Student: How does the starting design sit? It is a nanobody against a DUF6930 domain-containing protein from Pseudomonadota, with both chains numbered sequentially.

Target: MPIEPSDYAHNEAWLLFQLNEAPVMTEADGDFNAMAIMEVATGMIFGMELVQVSMSGLPEFLSRKLLADAEGQSGSRPQKLFIATEYHADDLVKVAEAMGIEVERVPAKDLSGITQEAREGFAAHVSGGRIQ

Starting nanobody: QVQLVESGGGVVQAGGSLRLSCAASGSSLRLTAAAWYRQAPGNVRRLVAAIRISSGAANYEDSVRGRFTISRDNAENTVSLQMNSLKPEDTAIYYCNVELFSGSGWDFLNSWGQGTQVTVSS

Predicted structure:
């Protein structure tokens, strides 16, 4: 079932998603994916980290930083974190569970509607500039 | 950098109206979302309303639905909260938060205003 903002109270649930469609290419440092934390009720993104495409998912230190930054920006921890079943995120899951956050795996298609505008906005922004 | 200018707070009688405004300025801003939060004395900051900038899709806390309206003006990079039928329990400091990309870099930012007091007298 698609995740709908109206079904959640503020900061009841977050989701992790890949913000970029195509890899973010750089001249010197390789290609990156942008992984983001969105608060479900508002659709606002409170955390983002760049991860080299050569890595298998988010390593522990970036997972810790991503979740901590999102907590600091949003003001509290959620009860639940949605992650697409298809995304490799073992380290992030461990960090989230150690923080008391319940991780729920959902099909990527259930996240596509709620994340679409953010992903389109990111694509438009990247087309206007490049990372050095 | 990004500068936020909040306005519109004040003292009003119950049943009255106020319009809060949050204007973002800076070069090469692309706002993607905005929200208004409020914090009553001794309480945590709580969401009031949020809006997606591109679509205009809005969400509201149950206690304000039907009375408050969040809106955006993309040409002015401004987000507003129209508050009608105000009640004493709406008394709080109201904070604007905007989500944006700044400049040509990967600076994805959430920026908070300093807050504006709204006081509703009975």
């Amino acid at each position: 079932m698609p995740i709908e903002p109206s079904d959640y109270a503020h900061n009841e649930a977050w989701l992790l998603f890949q913000l970029n469609e195509a890899p973010v290419m750089t001249e010197a440092d390789g290609d990156f994916n942008a992984m983001a934390i969105m608060e479900v009720a508002t659709g606002m993104i409170f955390g983002m980290e760049l991860v080299q495409v050569s890595m298998s998912g988010l390593p522990e230190f970036l997972s810790r930083k991503l979740l901590a930054d999102a907590e600091g920006q949003s003001g509290s921890r959620p009860q639940k974190l949605f992650i697409a079943t298809e995304y490799h995120a073992d380290d992030l899951v461990k960090v989230a569970e150690a923080m008391g956050i319940e991780v729920e795996r959902v099909p990527a298609k259930d996240l596509s509607g709620i994340t679409q505008e953010a992903r389109e906005g990111f694509a438009a922004h990247v087309s206007g500039g490049r990372i050095q | 950098q990004v500068q936020l200018v909040e306005s519109g707070g004040g003292v009003v009688q119950a049943g009255g109206s106020l319009r809060l405004s949050c204007a973002a300025s800076g070069s090469s801003l692309r706002l993607t979302a905005a929200a208004w939060y409020r914090q009553a004395p001794g309480n945590v900051r709580r969401l009031v309303a949020a809006i997606r900038i591109s679509s205009g899709a809005a969400n509201y806390e149950d206690s304000v639905r039907g009375r408050f309206t969040i809106s955006r003006d993309n040409a002015e990079n401004t987000v507003s909260l129209q508050m009608n039928s105000l009640k004493p329990e709406d008394t709080a400091i109201y904070y604007c938060n905007v989500e944006l990309f700044s400049g040509s870099g990967w600076d994805f930012l959430n920026s908070w205003g300093q807050g504006t007091q709204v006081t509703v007298s009975s």

Tutor: Every structure and outcome here is a computational prediction, with no assay behind it. The nanobody's CDR2 meets the target's helical Glu117 through hydrogen bonds and a salt bridge from Arg52. In CDR3, Glu99 and Asn110 hydrogen-bond to the backbone of target Ile45, Phe101 rests against the helix carrying Gly121, Phe122 and His125, and Trp106 lies among nonpolar target residues including Val24 and Leu50. Framework Tyr37 and Leu47 touch target His10. Each design is compared with its parent, the best so far.

Student: What happens with p.Ala33Phe, p.Ser55Leu and p.Glu99Thr in the nanobody?

Tutor: The modelled interface deteriorates sharply, and no reliable pose emerges. In the parent, CDR1's Ala33 sits against target Met44, where a phenyl ring may not fit. Leucine also lacks the hydroxyl that Ser55 offers target Glu117, and threonine may not reach the Ile45 backbone as Glu99 does.

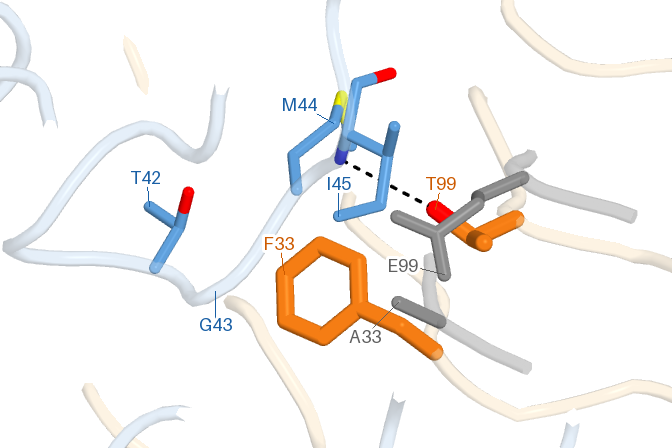
Replacements p.Glu99Thr and p.Ala33Phe by target Met44 and Ile45, with old side chains gray, new ones orange and target residues blue. Throughout, dashed lines are the polar contacts of just the one model drawn; the description keeps to bonds found in a majority of the models.

Student: And p.Ala50Ser, p.Ser54Asp and p.Ser104Tyr?

Tutor: Again there is a large deterioration, with no dependable placement. The parent's Ala50 contacts target Thr42 and Ser54 contacts Glu117, while Ser104 has no steady partner. Aspartate beside that glutamate could be repelled, though its effect isn't isolated.

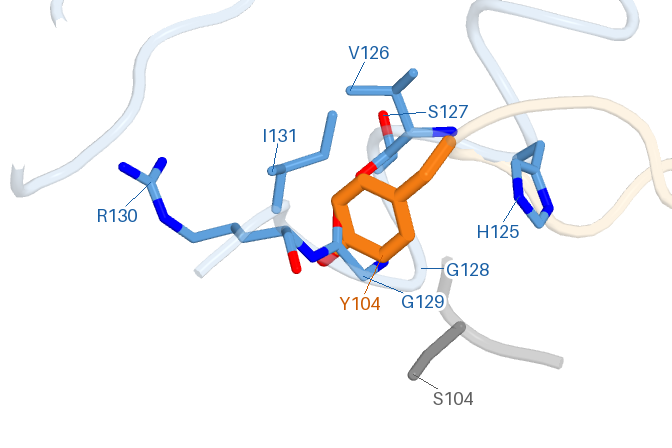
Replacement p.Ser104Tyr, laid onto the parent's pose, with target His125 through Ile131.

Student: What about p.Glu99Asn with p.Ser104Asp?

Tutor: The modelled interface improves greatly, and this becomes the parent. Asn99 keeps glutamate's contacts with target Met44 and Ile45, backbone hydrogen bond included, so it may do the same job without burying a charge. Asp104 only grazes target Arg130 and Ile131. Elsewhere, the nanobody's Arg30 gains target Gly121, Phe101 gains Leu19 and Trp112 bonds to Gln73, although Arg52 loses its salt bridge and its bond to Gly43. Neither replacement can take sole credit.

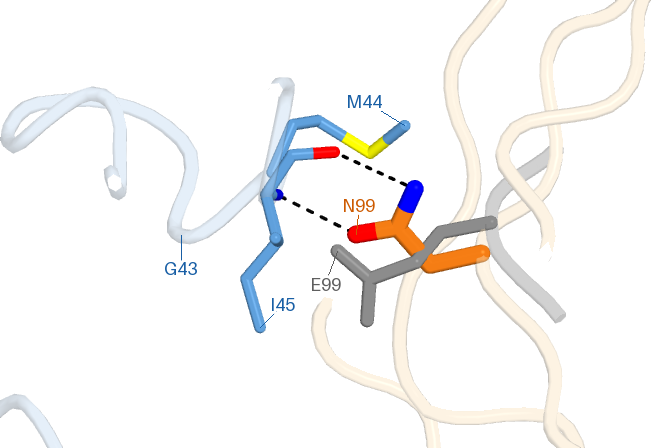
Replacement p.Glu99Asn beside target Gly43, Met44 and Ile45.

Student: How does that parent take p.Arg52Tyr, p.Phe101Gln and p.Gly105Trp?

Tutor: Its modelled interface deteriorates markedly, and the pose shifts. Tyr52 makes firmer contact than arginine, lying against target Pro5, Thr42, Gly43 and Ile114 and bonding to the Val40 backbone. But Gln101 merely brushes the helix that phenylalanine covered, and Trp105 loses glycine's backbone bond to target His125. The CDR3 losses plausibly outweigh the CDR2 gain.

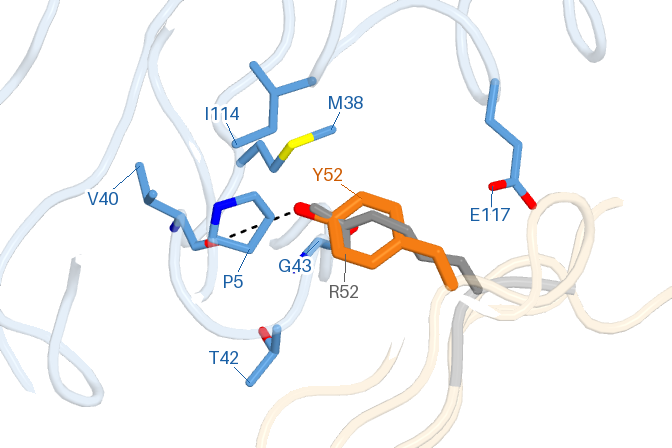
Replacement p.Arg52Tyr among target Pro5, Val40, Thr42, Gly43 and Ile114.

Student: What comes of p.Arg52Lys, p.Asn99Leu and p.Phe101Tyr?

Tutor: A steep deterioration, without a credible pose. Leucine's side chain cannot hydrogen-bond to target Ile45, and tyrosine brings a hydroxyl to the largely nonpolar patch at Leu19 and Phe122. Arg52 has only light contacts in the parent, so I suspect the other replacements more.

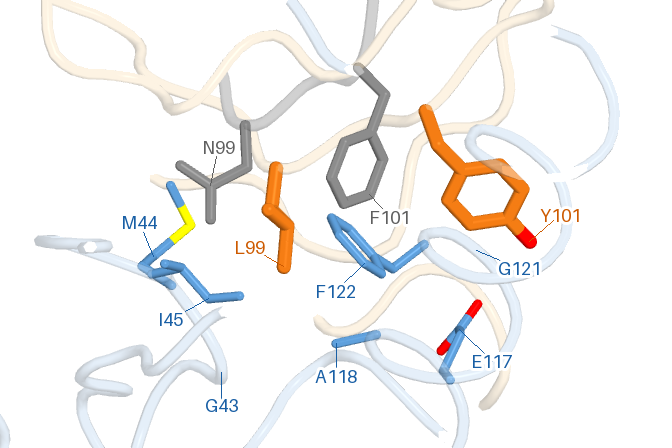
Replacements p.Phe101Tyr and p.Asn99Leu near target Met44, Ile45, Gly121 and Phe122.

Student: And the set p.Ala33Ser, p.Arg52Ala and p.Asn99Val?

Tutor: The modelled interface deteriorates badly, leaving the placement uncertain. Serine puts a polar group against target Met44, alanine shortens the reach of position 52, and valine removes the amide facing target Ile45. Any of these could contribute.

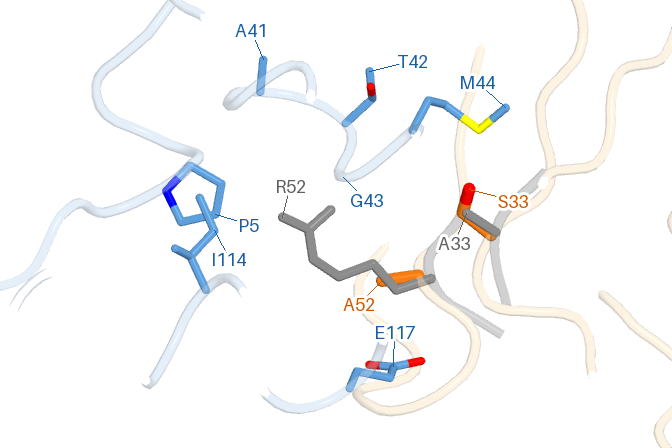
Replacements p.Arg52Ala and p.Ala33Ser, laid onto the parent's pose, near target Thr42, Met44 and Glu117.

Student: What do p.Phe101Ala, p.Gly103Leu and p.Asn110Thr do within CDR3?

Tutor: They cause a large deterioration. Ala101 retains only a faint touch on target His125, giving up Leu19, Gly121 and Phe122. Leu103 does contact and backbone-bond to His125, which glycine only grazed, while Thr110 trades the Ile45 bond for contact with target Gln73. The helix contact beside the missing ring apparently cannot make up for these losses.

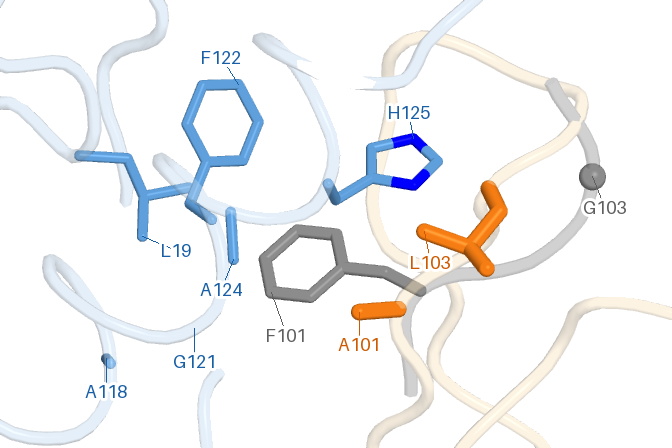
Replacements p.Phe101Ala and p.Gly103Leu with target Leu19, Gly121, Phe122 and His125.

Student: How about p.Asn99Tyr, p.Ser102Ala and p.Phe108Leu?

Tutor: Here the modelled interface deteriorates severely, and no pose can be trusted. Tyrosine may be too bulky for Asn99's place against target Met44 and Ile45, and leucine offers less surface than Phe108 lays on Ile45 and Met48. Ser102 has little contact to lose.

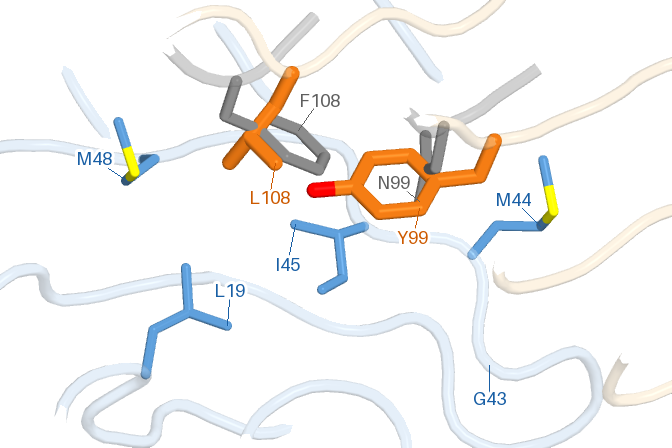
Replacements p.Asn99Tyr and p.Phe108Leu near target Met44, Ile45 and Met48.

Student: And p.Thr32Arg, p.Asn99Val and p.Trp106Ile?

Tutor: The deterioration is large, with no settled pose. Thr32 only skims target Glu117, and a potential charge partner there does not rescue the design. Valine again removes the amide at 99, while isoleucine may fit poorly where Trp106 meets target Val24, Leu50, Phe122 and Ile131.

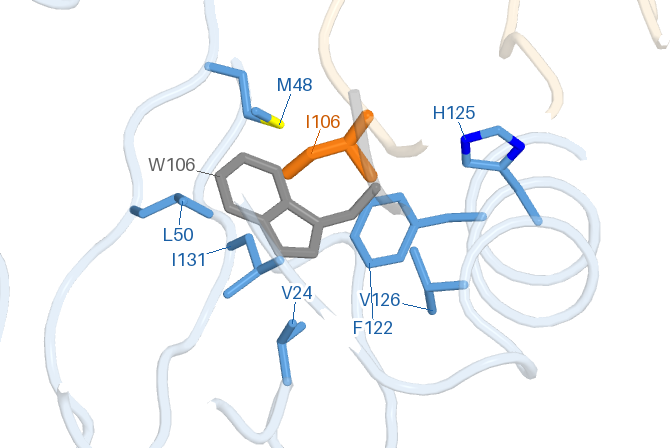
Replacement p.Trp106Ile among target Val24, Leu50, Phe122 and Ile131.

Student: What follows from p.Phe101Asn and p.Gly105His?

Tutor: The modelled interface deteriorates substantially. His105 preserves the backbone bond to target His125, but Asn101 holds only Gly121 out of phenylalanine's patch. The nanobody's Phe108 also moves from target Met48 to Leu19, and Arg30 loses Gly121. With the bond at 105 intact, the missing ring at 101 looks the likelier cause.

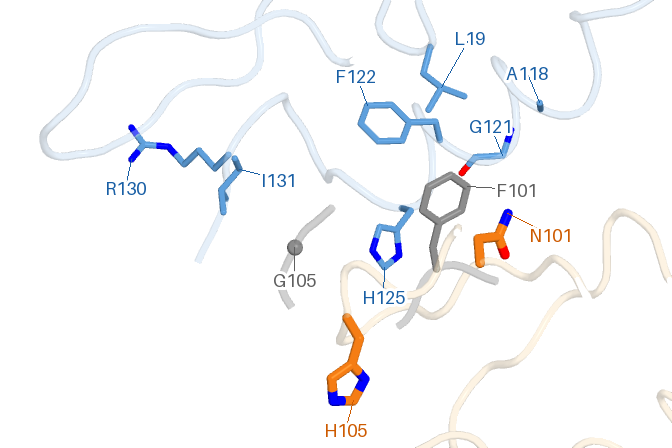
Replacements p.Phe101Asn and p.Gly105His near target Leu19, Gly121, Phe122 and His125.

Student: What about p.Ala35Pro and p.Asn110Arg?

Tutor: That pair brings a major deterioration and no convincing pose. Ala35 scarcely touches target Met44, but proline could disturb the nanobody's own strand. Arginine is probably too long to reproduce Asn110's bond to the target's Ile45 backbone.

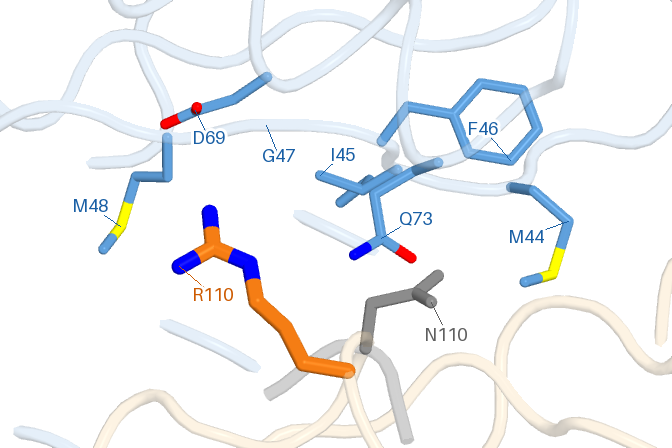
Replacement p.Asn110Arg near target Ile45, Phe46, Asp69 and Gln73.

Student: And p.Arg52Gly, p.Asn99Glu and p.Trp106Phe?

Tutor: The modelled interface deteriorates heavily, with no reliable placement. Glycine may loosen CDR2, glutamate restores the charge beside target Met44 and Ile45, and phenylalanine shrinks the ring facing Val24 and Leu50. The starting design holds a pose with Glu99, so that reversal alone may not explain this.

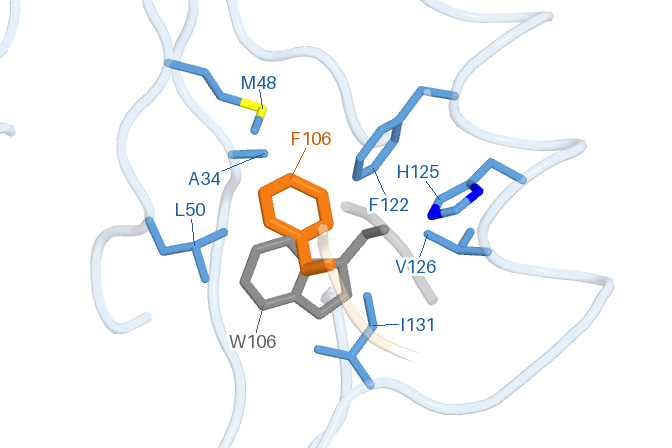
Replacement p.Trp106Phe with target Met48, Leu50, Phe122 and Ile131.

Student: How do p.Ala35Leu, p.Asn99Ile and p.Phe101Leu fare?

Tutor: The deterioration is again large, and the pose is unresolved. Leu35 may crowd target Met44, Ile99 has no polar group for the Ile45 backbone, and Leu101 lacks a flat face for the helix at Gly121. Nonpolar character alone seems insufficient.

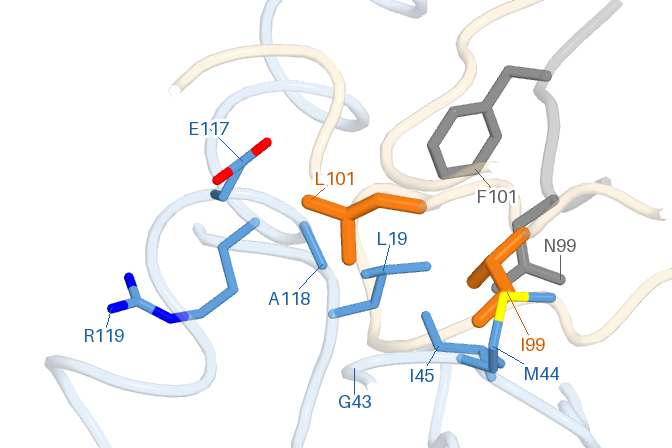
Replacements p.Phe101Leu and p.Asn99Ile, laid onto the parent's pose, near target Leu19, Met44, Ile45 and Ala118.

Student: What happens with p.Ser28Arg, p.Arg52Asn and p.Gly105Ile?

Tutor: The modelled interface deteriorates considerably. Arg28, like serine, only brushes the target around His125, and Asn52 gains contact with Glu117. Ile105, however, loses the backbone bond to target His125. A branched side chain may restrict a turn that glycine makes easily, though these modest contact changes hardly explain so large a drop.

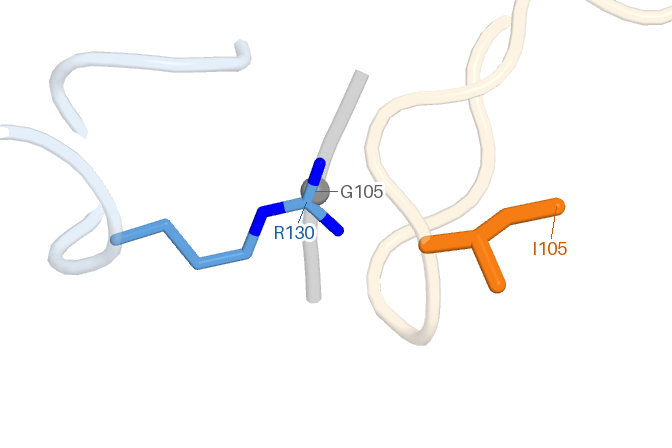
Replacement p.Gly105Ile near target Arg130, with the parent laid onto the new pose.

Student: And p.Thr32Val, p.Ser54Ala and p.Trp106Phe?

Tutor: The modelled interface improves, making this the new parent. Val32 settles against target Ala118, where threonine only grazed Glu117, so exchanging a hydroxyl for a methyl may suit this spot. Ala54 keeps the Glu117 bond, which uses its backbone. Phe106 retains just target Val24 from tryptophan's partners, and the nanobody's Arg30 gains His125. Tryptophan is evidently dispensable here, although phenylalanine need not be the source of the gain.

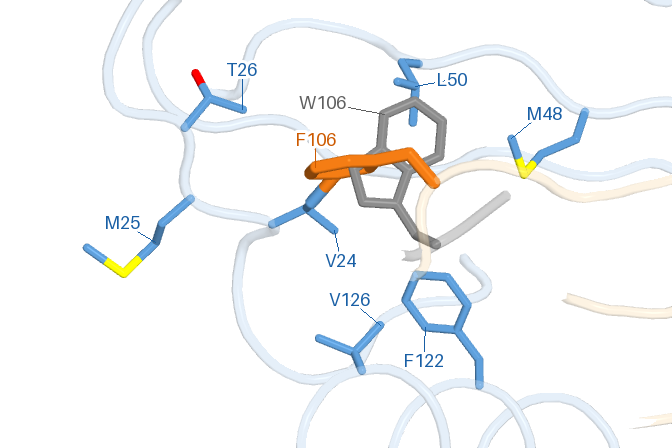
Replacement p.Trp106Phe near target Val24, Thr26, Leu50 and Phe122.

Student: What do p.Arg52Lys, p.Ala54His and p.Asn59Trp do to CDR2 in that parent?

Tutor: They improve the modelled interface, and all are carried forward. Trp59 spreads over target His10, Ala41 and Thr42, where asparagine made only glancing contact. That broad ring is the likeliest contributor, since His54 just preserves the Glu117 contacts and Lys52 gives up the bond arginine makes to the target's Ile114 backbone in the parent. The nanobody's Phe108 gains target Gly47, while Leu47 loses Thr42, and Asn97 and Asn99 lose Met44.

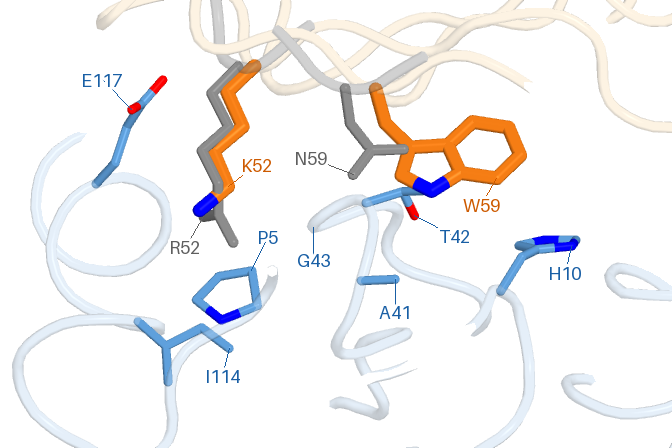
Replacements p.Arg52Lys and p.Asn59Trp with target His10, Ala41, Thr42 and Ile114.

Student: And p.Trp59Ser, p.Phe106Leu and p.Asn110Ser?

Tutor: The modelled interface deteriorates, so the parent stays. Ser59 loses target His10 and hardly reaches Ala41 and Thr42, consistent with the ring mattering. Leu106 keeps Val24 and swaps Thr26 for Leu50. Asn110 by now bonds to target Gln73, and serine keeps that bond but with less contact. The Thr42 and Met44 contacts just lost return, but Val32 leaves target Ala118, Phe108 leaves Gly47 and Gly105 loses its His125 bond.

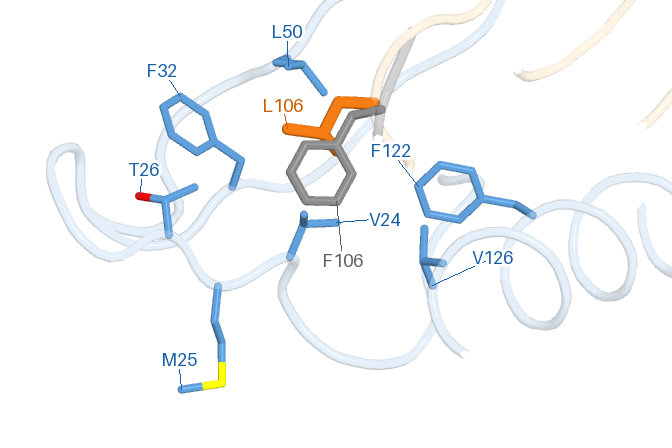
Replacement p.Phe106Leu near target Val24, Thr26 and Leu50.

Student: Which design is best overall?

Tutor: The one carrying p.Thr32Val, p.Arg52Lys, p.Ser54His, p.Asn59Trp, p.Glu99Asn, p.Ser104Asp and p.Trp106Phe relative to the start. Its modelled interface is greatly improved and confidently predicted.

Final nanobody: QVQLVESGGGVVQAGGSLRLSCAASGSSLRLVAAAWYRQAPGNVRRLVAAIKIHSGAAWYEDSVRGRFTISRDNAENTVSLQMNSLKPEDTAIYYCNVNLFSGDGFDFLNSWGQGTQVTVSS

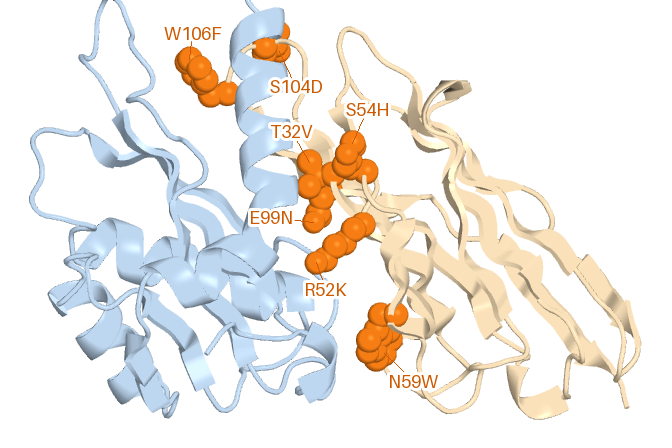
The whole final complex, with the target pale blue, the nanobody pale orange and side chains differing from the start as orange spheres.

Student: So what does this target want from a binder?

Tutor: The predictions favor a compact, neutral hydrogen-bonding side chain at binder position 99, facing the target's Ile45 backbone, and phenylalanine at 101 against Leu19 and the Gly121 to His125 helix. They favor tryptophan at 59 over target His10, Ala41 and Thr42, valine at 32 against Ala118, and small alanines at 33, 35 and 50 around Met44. Phenylalanines at 106 and 108 cover the target's Val24 and Met48 areas, while Gly105 bonds to His125 and Asn110 to Gln73. Target Glu117 is held by the CDR2 backbone and Ser55, so position 54 accepts serine, alanine or histidine, and a salt bridge from 52 appears unnecessary.

The predictions disfavor nonpolar or bulky residues at 99, any tested replacement of Phe101, large side chains at 105, proline at 35 and possibly an acid at 54. Because replacements always come in groups, these preferences remain inferences.